A tryptophan on a loop was the landmark of this site on a protein-tyrosine-phosphatase from Spirochaetota, and facing it was a helical minibinder of 84 residues. All structures and outcomes here were computed, and none was measured in an experiment.

The target sequence was: MYNVMFICTGNICRSPLAHAVMEQLVKEQGLEKSVSVDSSGTDAWHSGEMTDSRMRTTAARHGVKVHHRAQRLSAADFAKFNLLLVMDSQNYRNAVSLAKTPQERDKVKMFREFDPQGTGDVPDPWYGDMTDFETVWTMVDRTCRALLDEIKTRI

The starting binder was: DELRALLRQALAESVEILRDQRRSFRRAERRAERIARRLARSRRSRRGRRRGLSDLRSLARHLRRMRRAIQRRQRKIQAIAALL

Predicted complex (target, then binder):
Amino acid sequence: MYNVMFICTGNICRSPLAHAVMEQLVKEQGLEKSVSVDSSGTDAWHSGEMTDSRMRTTAARHGVKVHHRAQRLSAADFAKFNLLLVMDSQNYRNAVSLAKTPQERDKVKMFREFDPQGTGDVPDPWYGDMTDFETVWTMVDRTCRALLDEIKTRI
Amino acid sequence: DELRALLRQALAESVEILRDQRRSFRRAERRAERIARRLARSRRSRRGRRRGLSDLRSLARHLRRMRRAIQRRQRKIQAIAALL
Repeated sequence: MYNVMFICTGNICRSPLAHAVMEQLVKEQGLEKSVSVDSSGTDAWHSGEMTDSRMRTTAARHGVKVHHRAQRLSAADFAKFNLLLVMDSQNYRNAVSLAKTPQERDKVKMFREFDPQGTGDVPDPWYGDMTDFETVWTMVDRTCRALLDEIKTRI
Repeated sequence: DELRALLRQALAESVEILRDQRRSFRRAERRAERIARRLARSRRSRRGRRRGLSDLRSLARHLRRMRRAIQRRQRKIQAIAALL
């Protein structure tokens, strides 16, 4: 089983979307027995809360159902997951601060390292308009498709 | 009439966003109050108290950012309404 975790700050917008998109791609490609997906946040601001309604609406327009309650990234996740994908550079710094060994730290990568259109942050859409949520959708869908292709070479 | 209809649609969408932002703010506010109450009633270890203060500081910064976004949304709504 290859285990992947997506990480943003609050786990209510960016990482739950990536989680849902990847989970759907895994199912579509018949990889449920080979790839497992979860998501978390570097902060506990929204722990226990359902994914932001605007993000859920945006995903649904694209045929993706998001049903995830926010949880906080824990030290135990470094043992459980093969790959920890963070949405922005601040998420990266916070996630690596929990890693106890170089091997654990090496599991943390920027999500958009897998983006065929270039690296960088996935912007936090919470503070913006619905067009900002669509921008996040586009980045996440594109990047998740390339990511699954890469994961398939590792399994 | 076409312009006015587009403005009404933009206004309705912006009002819904504001409602969602306000709900999220109120939830975060209640969480901050819970953390503060636990710290005030303290039976926590020194480590537990430090964690609680760190979480409260982080959440306070989050609340300030949310408040600023809500204020920007309110100004956007006022600007759209003025065009109607």

That landmark, target Trp45, lay against binder Arg31, Leu59 and His62. On another loop, target Trp126 and Tyr127 met binder Gln21, Ser24, Arg65, Met66 and Ala69. Each variant was made by editing the best binder so far, the current lead, and was compared with it.

Predicted affinity after His62Arg fell sharply. On the binder's second helix, the histidine had rested against target Trp45 and hydrogen-bonded to target His46. With arginine there was no reliable bound arrangement, perhaps because a long, charged chain substituted poorly for a compact ring.

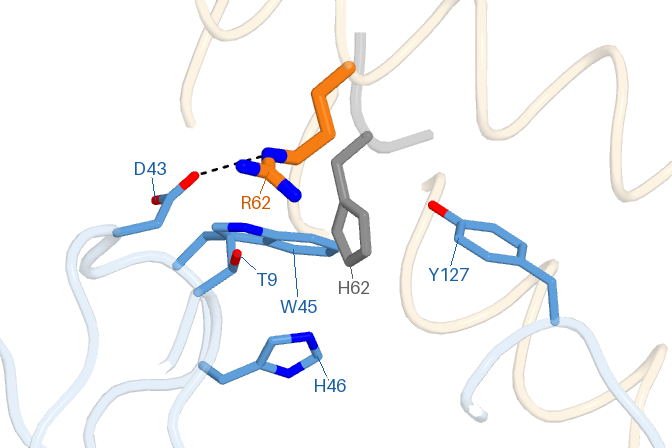
His62Arg is shown near target Asp43, Trp45, His46 and Tyr127, with the old side chain gray, the new one orange and target residues blue. The close-ups each come from a single predicted structure, whose polar contacts are dashed; the text counts only contacts that most of the models share.

With Gln21Arg, modelled binding deteriorated. This first-helix glutamine had leaned on target Trp126, whereas arginine hydrogen-bonded to the backbone of target Gly128 and approached target Arg54. Lost packing and repulsion between positive charges probably outweighed the new bond.

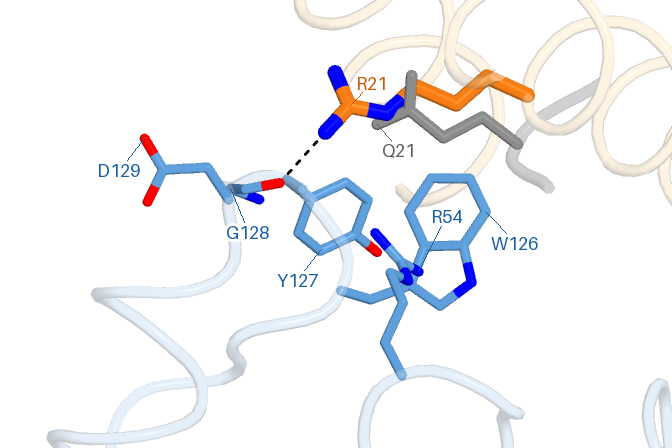
Gln21Arg is shown with target Arg54, Trp126 and Gly128.

The computed interface for Leu59Asp was likely on a par with the current lead's, and the edit was not kept. Aspartate only grazed target Trp45, where leucine had packed, and binder Arg31 lost its hydrogen bond to that residue's backbone. In possible compensation, Arg31 settled against target Ala44, and binder Glu13 bonded to the backbone of target Met130.

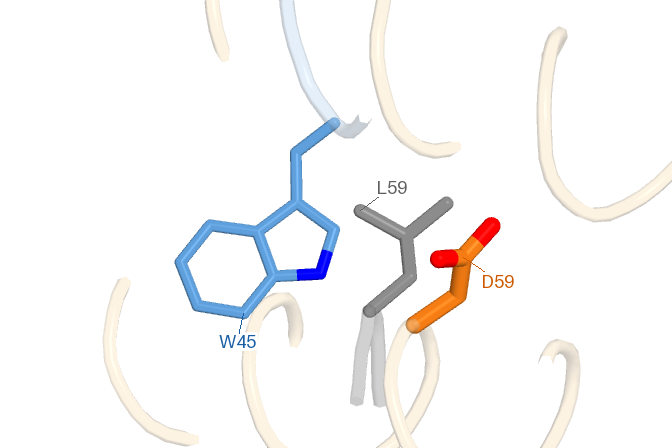
Leu59Asp is shown beside target Trp45.

After Arg27Gln, Arg65Lys and Ala69Arg together, expected affinity was greatly reduced. Binder Arg27 had formed a salt bridge with target Glu49, and the other two positions had lain against target Tyr127. The variant could not be placed with confidence, and no single edit could be blamed.

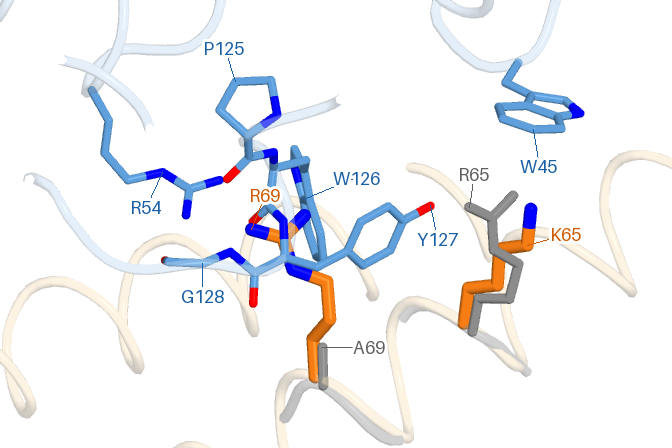
Ala69Arg and Arg65Lys are overlaid on the earlier design's pose, near target Trp126 and Tyr127.

For Arg44Leu, His62Tyr and Arg73Gln, predicted binding deteriorated severely. Binder Arg44, in a loop, had no lasting partner, but His62 had engaged target Trp45 and His46, and Arg73 had held target Gly128 and Asp129. Without a dependable pose, the cause stayed unresolved.

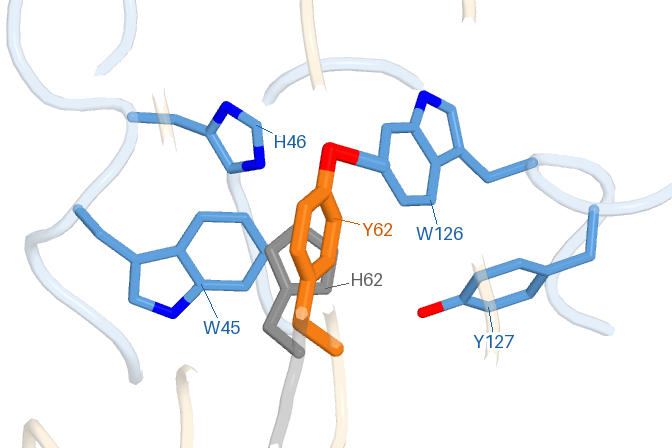
His62Tyr is shown among target Trp45, His46, Trp126 and Tyr127.

The modelled interface for His62Glu was likely worse than the current lead's. Glutamate found a hydrogen bond to target Tyr127 but gave up target Trp45 and His46. Like the arginine result, this suggested that a ring suited those aromatic neighbours better than a flexible chain of either charge.

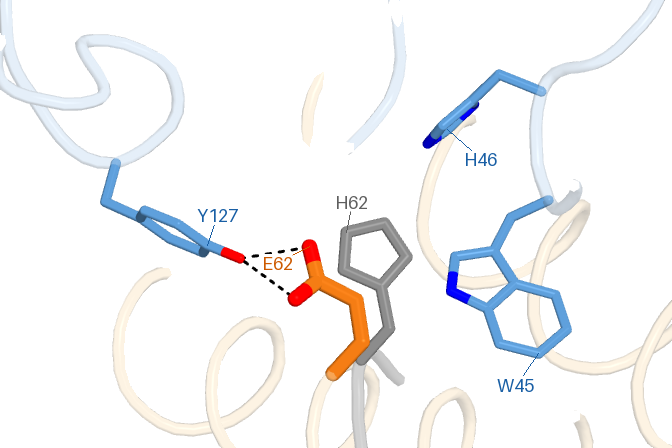
His62Glu is shown with target Trp45, His46 and Tyr127.

Computed affinity after Gln21Pro, Ser58Glu and Arg72Lys dropped steeply, with no trustworthy pose. Binder Gln21 had contacted target Trp126, binder Ser58 had hydrogen-bonded to target Asp43 and Trp45, and the binder's own Arg72 had brushed target Tyr127. Proline may have disturbed the helix, or glutamate may have repelled target Asp43, but these effects were not separated.

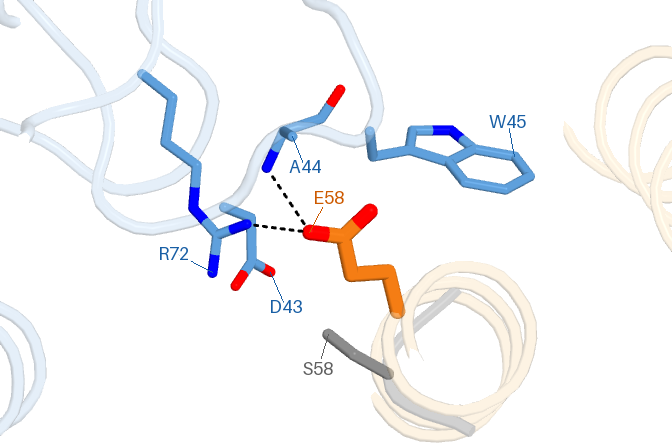
Ser58Glu is shown near target Asp43, Trp45 and Arg72.

With Asp20Val, predicted binding improved greatly, and this variant became the current lead. The first-helix aspartate had hydrogen-bonded to target Ser53, while valine nestled against target Arg54. An arginine's hydrocarbon stem can support nonpolar packing, which plausibly helped, as might removing a negative charge near target Asp52.

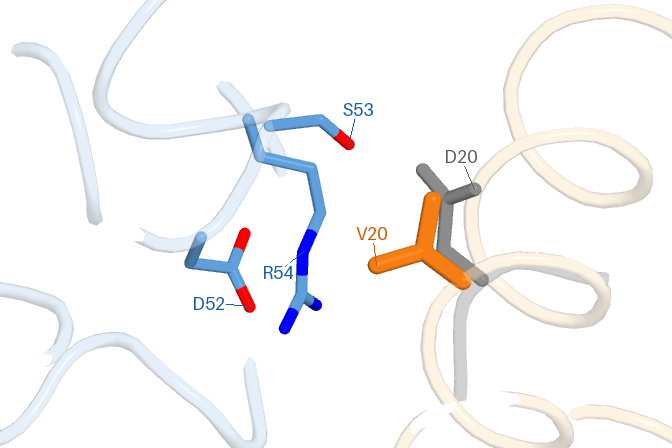
Asp20Val is shown with target Asp52, Ser53 and Arg54.

The interface computed for Val20Asn, His62Met and Ala69Tyr was likely far poorer than the new lead's. These edits replaced the valine on target Arg54, removed the ring beside target Trp45 and His46, and added bulk where alanine had skimmed target Trp126 and Tyr127. No convincing pose emerged to tell their effects apart.

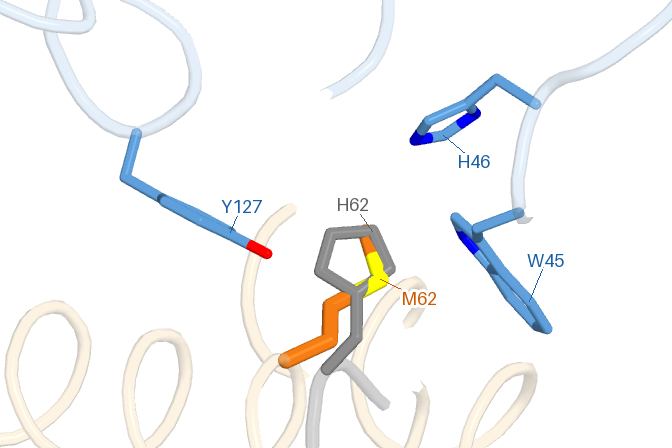
His62Met is shown beside target Trp45, His46 and Tyr127.

Expected affinity after Arg51Gln was essentially unchanged, so the current lead stood. Neither side chain at this second-helix position kept a steady hold on the target. Binder Ser58 lost its hydrogen bond to target Trp45, at no evident cost.

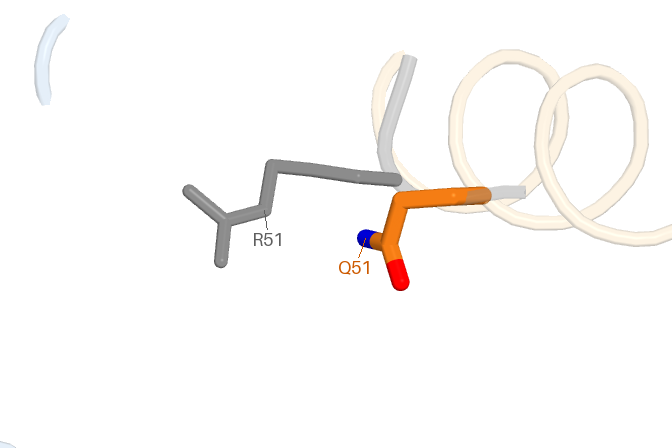
Arg51Gln is shown with no target residue close enough to draw.

With Glu13Gln, Val20Glu and Ala69Gly, modelled binding worsened dramatically. Binder position 13 stayed against target Met130 and shed its like-charge encounter with target Asp129, while glycine kept only a faint touch on target Tyr127. Binder Glu20 exchanged packing on target Arg54 for a hydrogen bond to target Ser53, close to the negative target Asp52. That echoed the starting aspartate, making it a plausible but unproven culprit.

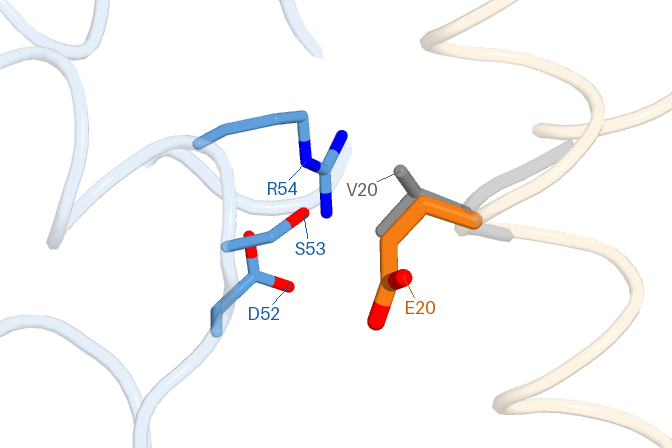
Val20Glu is shown near target Asp52, Ser53 and Arg54.

The predicted interface for Ala69Leu was likely much worse than the current lead's. Alanine had only lightly touched target Trp126 and Tyr127, yet leucine left the binder without a reliable placement. The inference was that a light contact need not mean spare room.

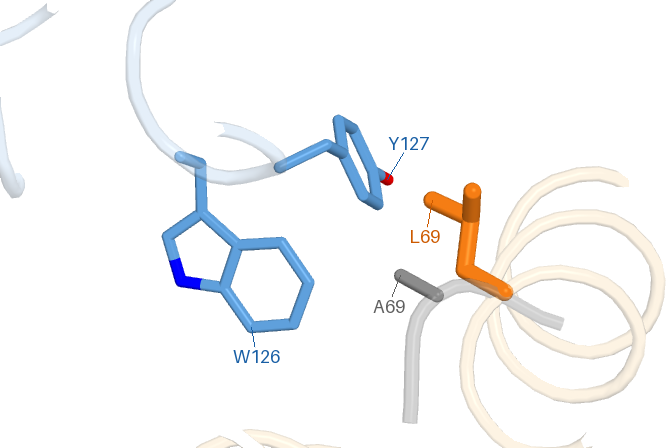
Ala69Leu is shown beside target Trp126 and Tyr127.

Computed affinity after Arg31Ala was reduced. From the first helix, arginine had lain along target Trp45 and hydrogen-bonded to the backbones of that residue and target Ser47. Alanine, short and nonpolar, kept none of this, and the bond from binder Ser58 to target Trp45 also disappeared.

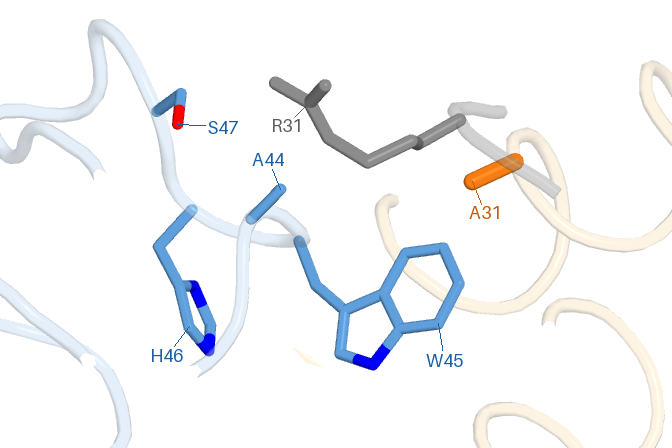
Arg31Ala is shown with target Ala44, Trp45, His46 and Ser47.

For Ala28Thr, Leu59Phe and His62Tyr, predicted binding improved, and all three edits joined Val20 in the current lead. Threonine grazed target Trp45 and His46, where alanine had made no stable contact, and phenylalanine took over leucine's packing on Trp45. Tyrosine kept the hydrogen bond to target His46 and pressed against both target rings. Binder Arg31 also gained packing on target His46 and a salt bridge to target Glu49. A fuller aromatic cluster may explain the gain, but the credit belonged to the trio, especially as His62Tyr had earlier appeared in a losing combination.

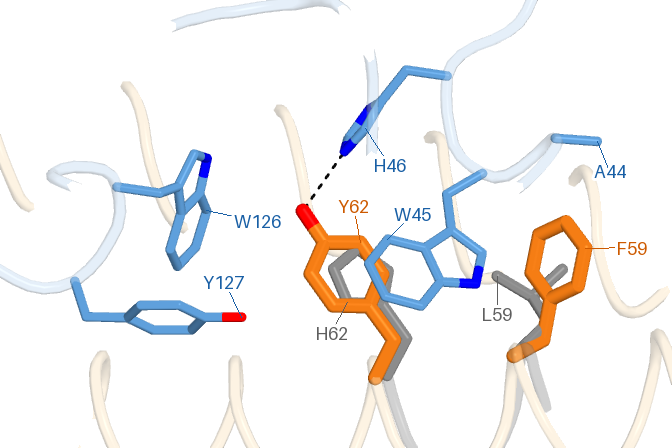
His62Tyr and Leu59Phe are shown among target Trp45, His46, Trp126 and Tyr127.

The modelled interface for Arg73Gln was likely equal to the current lead's, and arginine stayed. Its salt bridge to target Asp129 and bond to the backbone of target Gly128 gave way to a hydrogen bond with Asp129. New packing, of binder Ile17 on target Asp129 and binder Tyr62 on target Tyr127, may have made up the difference.

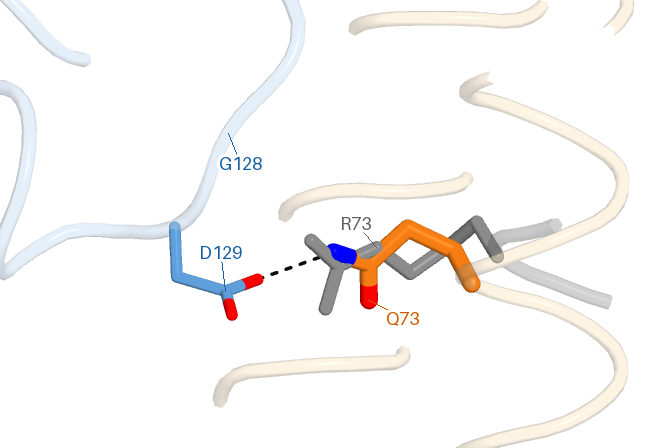
Arg73Gln is shown near target Gly128 and Asp129.

Expected affinity after Arg31Lys was about the same, and the edit was not carried forward. Lysine lost the packing on target Trp45 and His46 but preserved the backbone bonds to target Trp45 and Ser47 and the salt bridge to target Glu49. Binder Arg65 gained a hydrogen bond to target Tyr127. Set beside alanine, this suggested that a long, positive hydrogen-bond donor was what mattered.

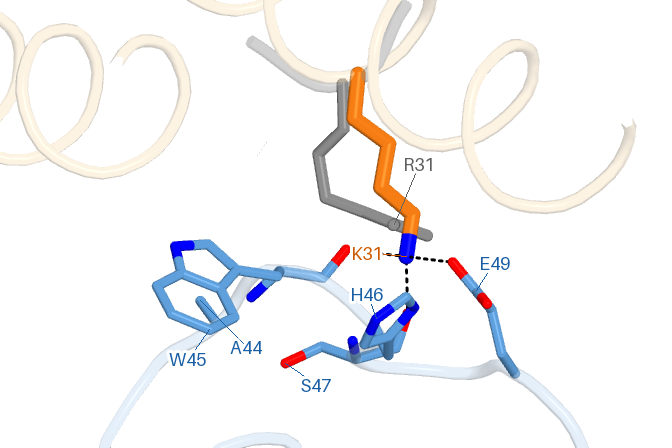
Arg31Lys is shown with target Trp45, His46, Ser47 and Glu49.

When Arg51Gln was made on this newer lead, predicted binding persisted largely unchanged, and the lead was retained. Here binder Arg51 had sat near the like charge of target Arg72. Glutamine removed that pairing without finding a partner, so any repulsion had probably been mild.

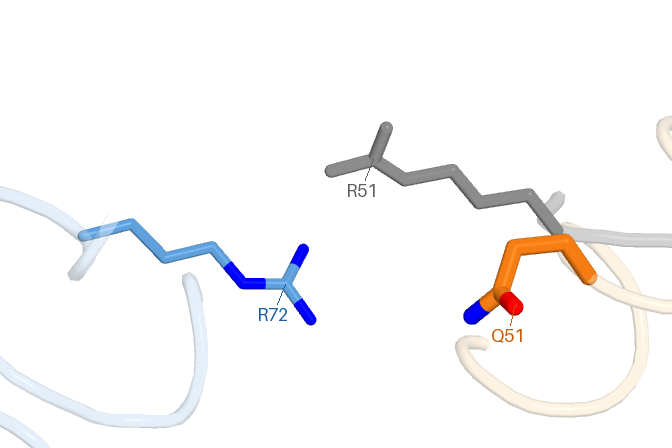
Arg51Gln is shown beside target Arg72.

The best design overall carried Asp20Val, Ala28Thr, Leu59Phe and His62Tyr. It had a confidently modelled interface and was predicted to bind far better than the starting binder.

Its sequence was: DELRALLRQALAESVEILRVQRRSFRRTERRAERIARRLARSRRSRRGRRRGLSDLRSFARYLRRMRRAIQRRQRKIQAIAALL

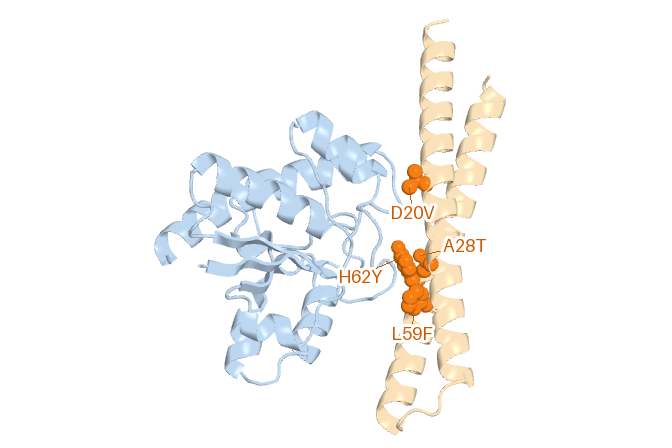
The whole final complex is shown with the target pale blue, the binder pale orange and the side chains that differ from the start as orange spheres.

What, then, did this target want? The predictions favored a small nonpolar side chain at binder position 20 against target Arg54, the clearest single gain. Around target Trp45 and His46, they favored aromatic rings at binder positions 59 and 62 together with threonine at 28, plus arginine or lysine at 31 to reach the loop's backbone. Beside target Trp126 and Tyr127, they preferred binder Gln21 to arginine and binder Ala69 to anything else tried, though only leucine was tested there alone.

Polar links from binder Asp55 to target Arg72, binder Ser58 to target Asp43 and binder Lys76 to target Asp129 also lined the interface, but their worth was never isolated. Binder positions 51 and 73 each tolerated glutamine. On the binder, the predictions argued against an acid at 20, a positive charge at 21, shortening 31 to alanine, a flexible charged chain at 62 and added bulk at 69.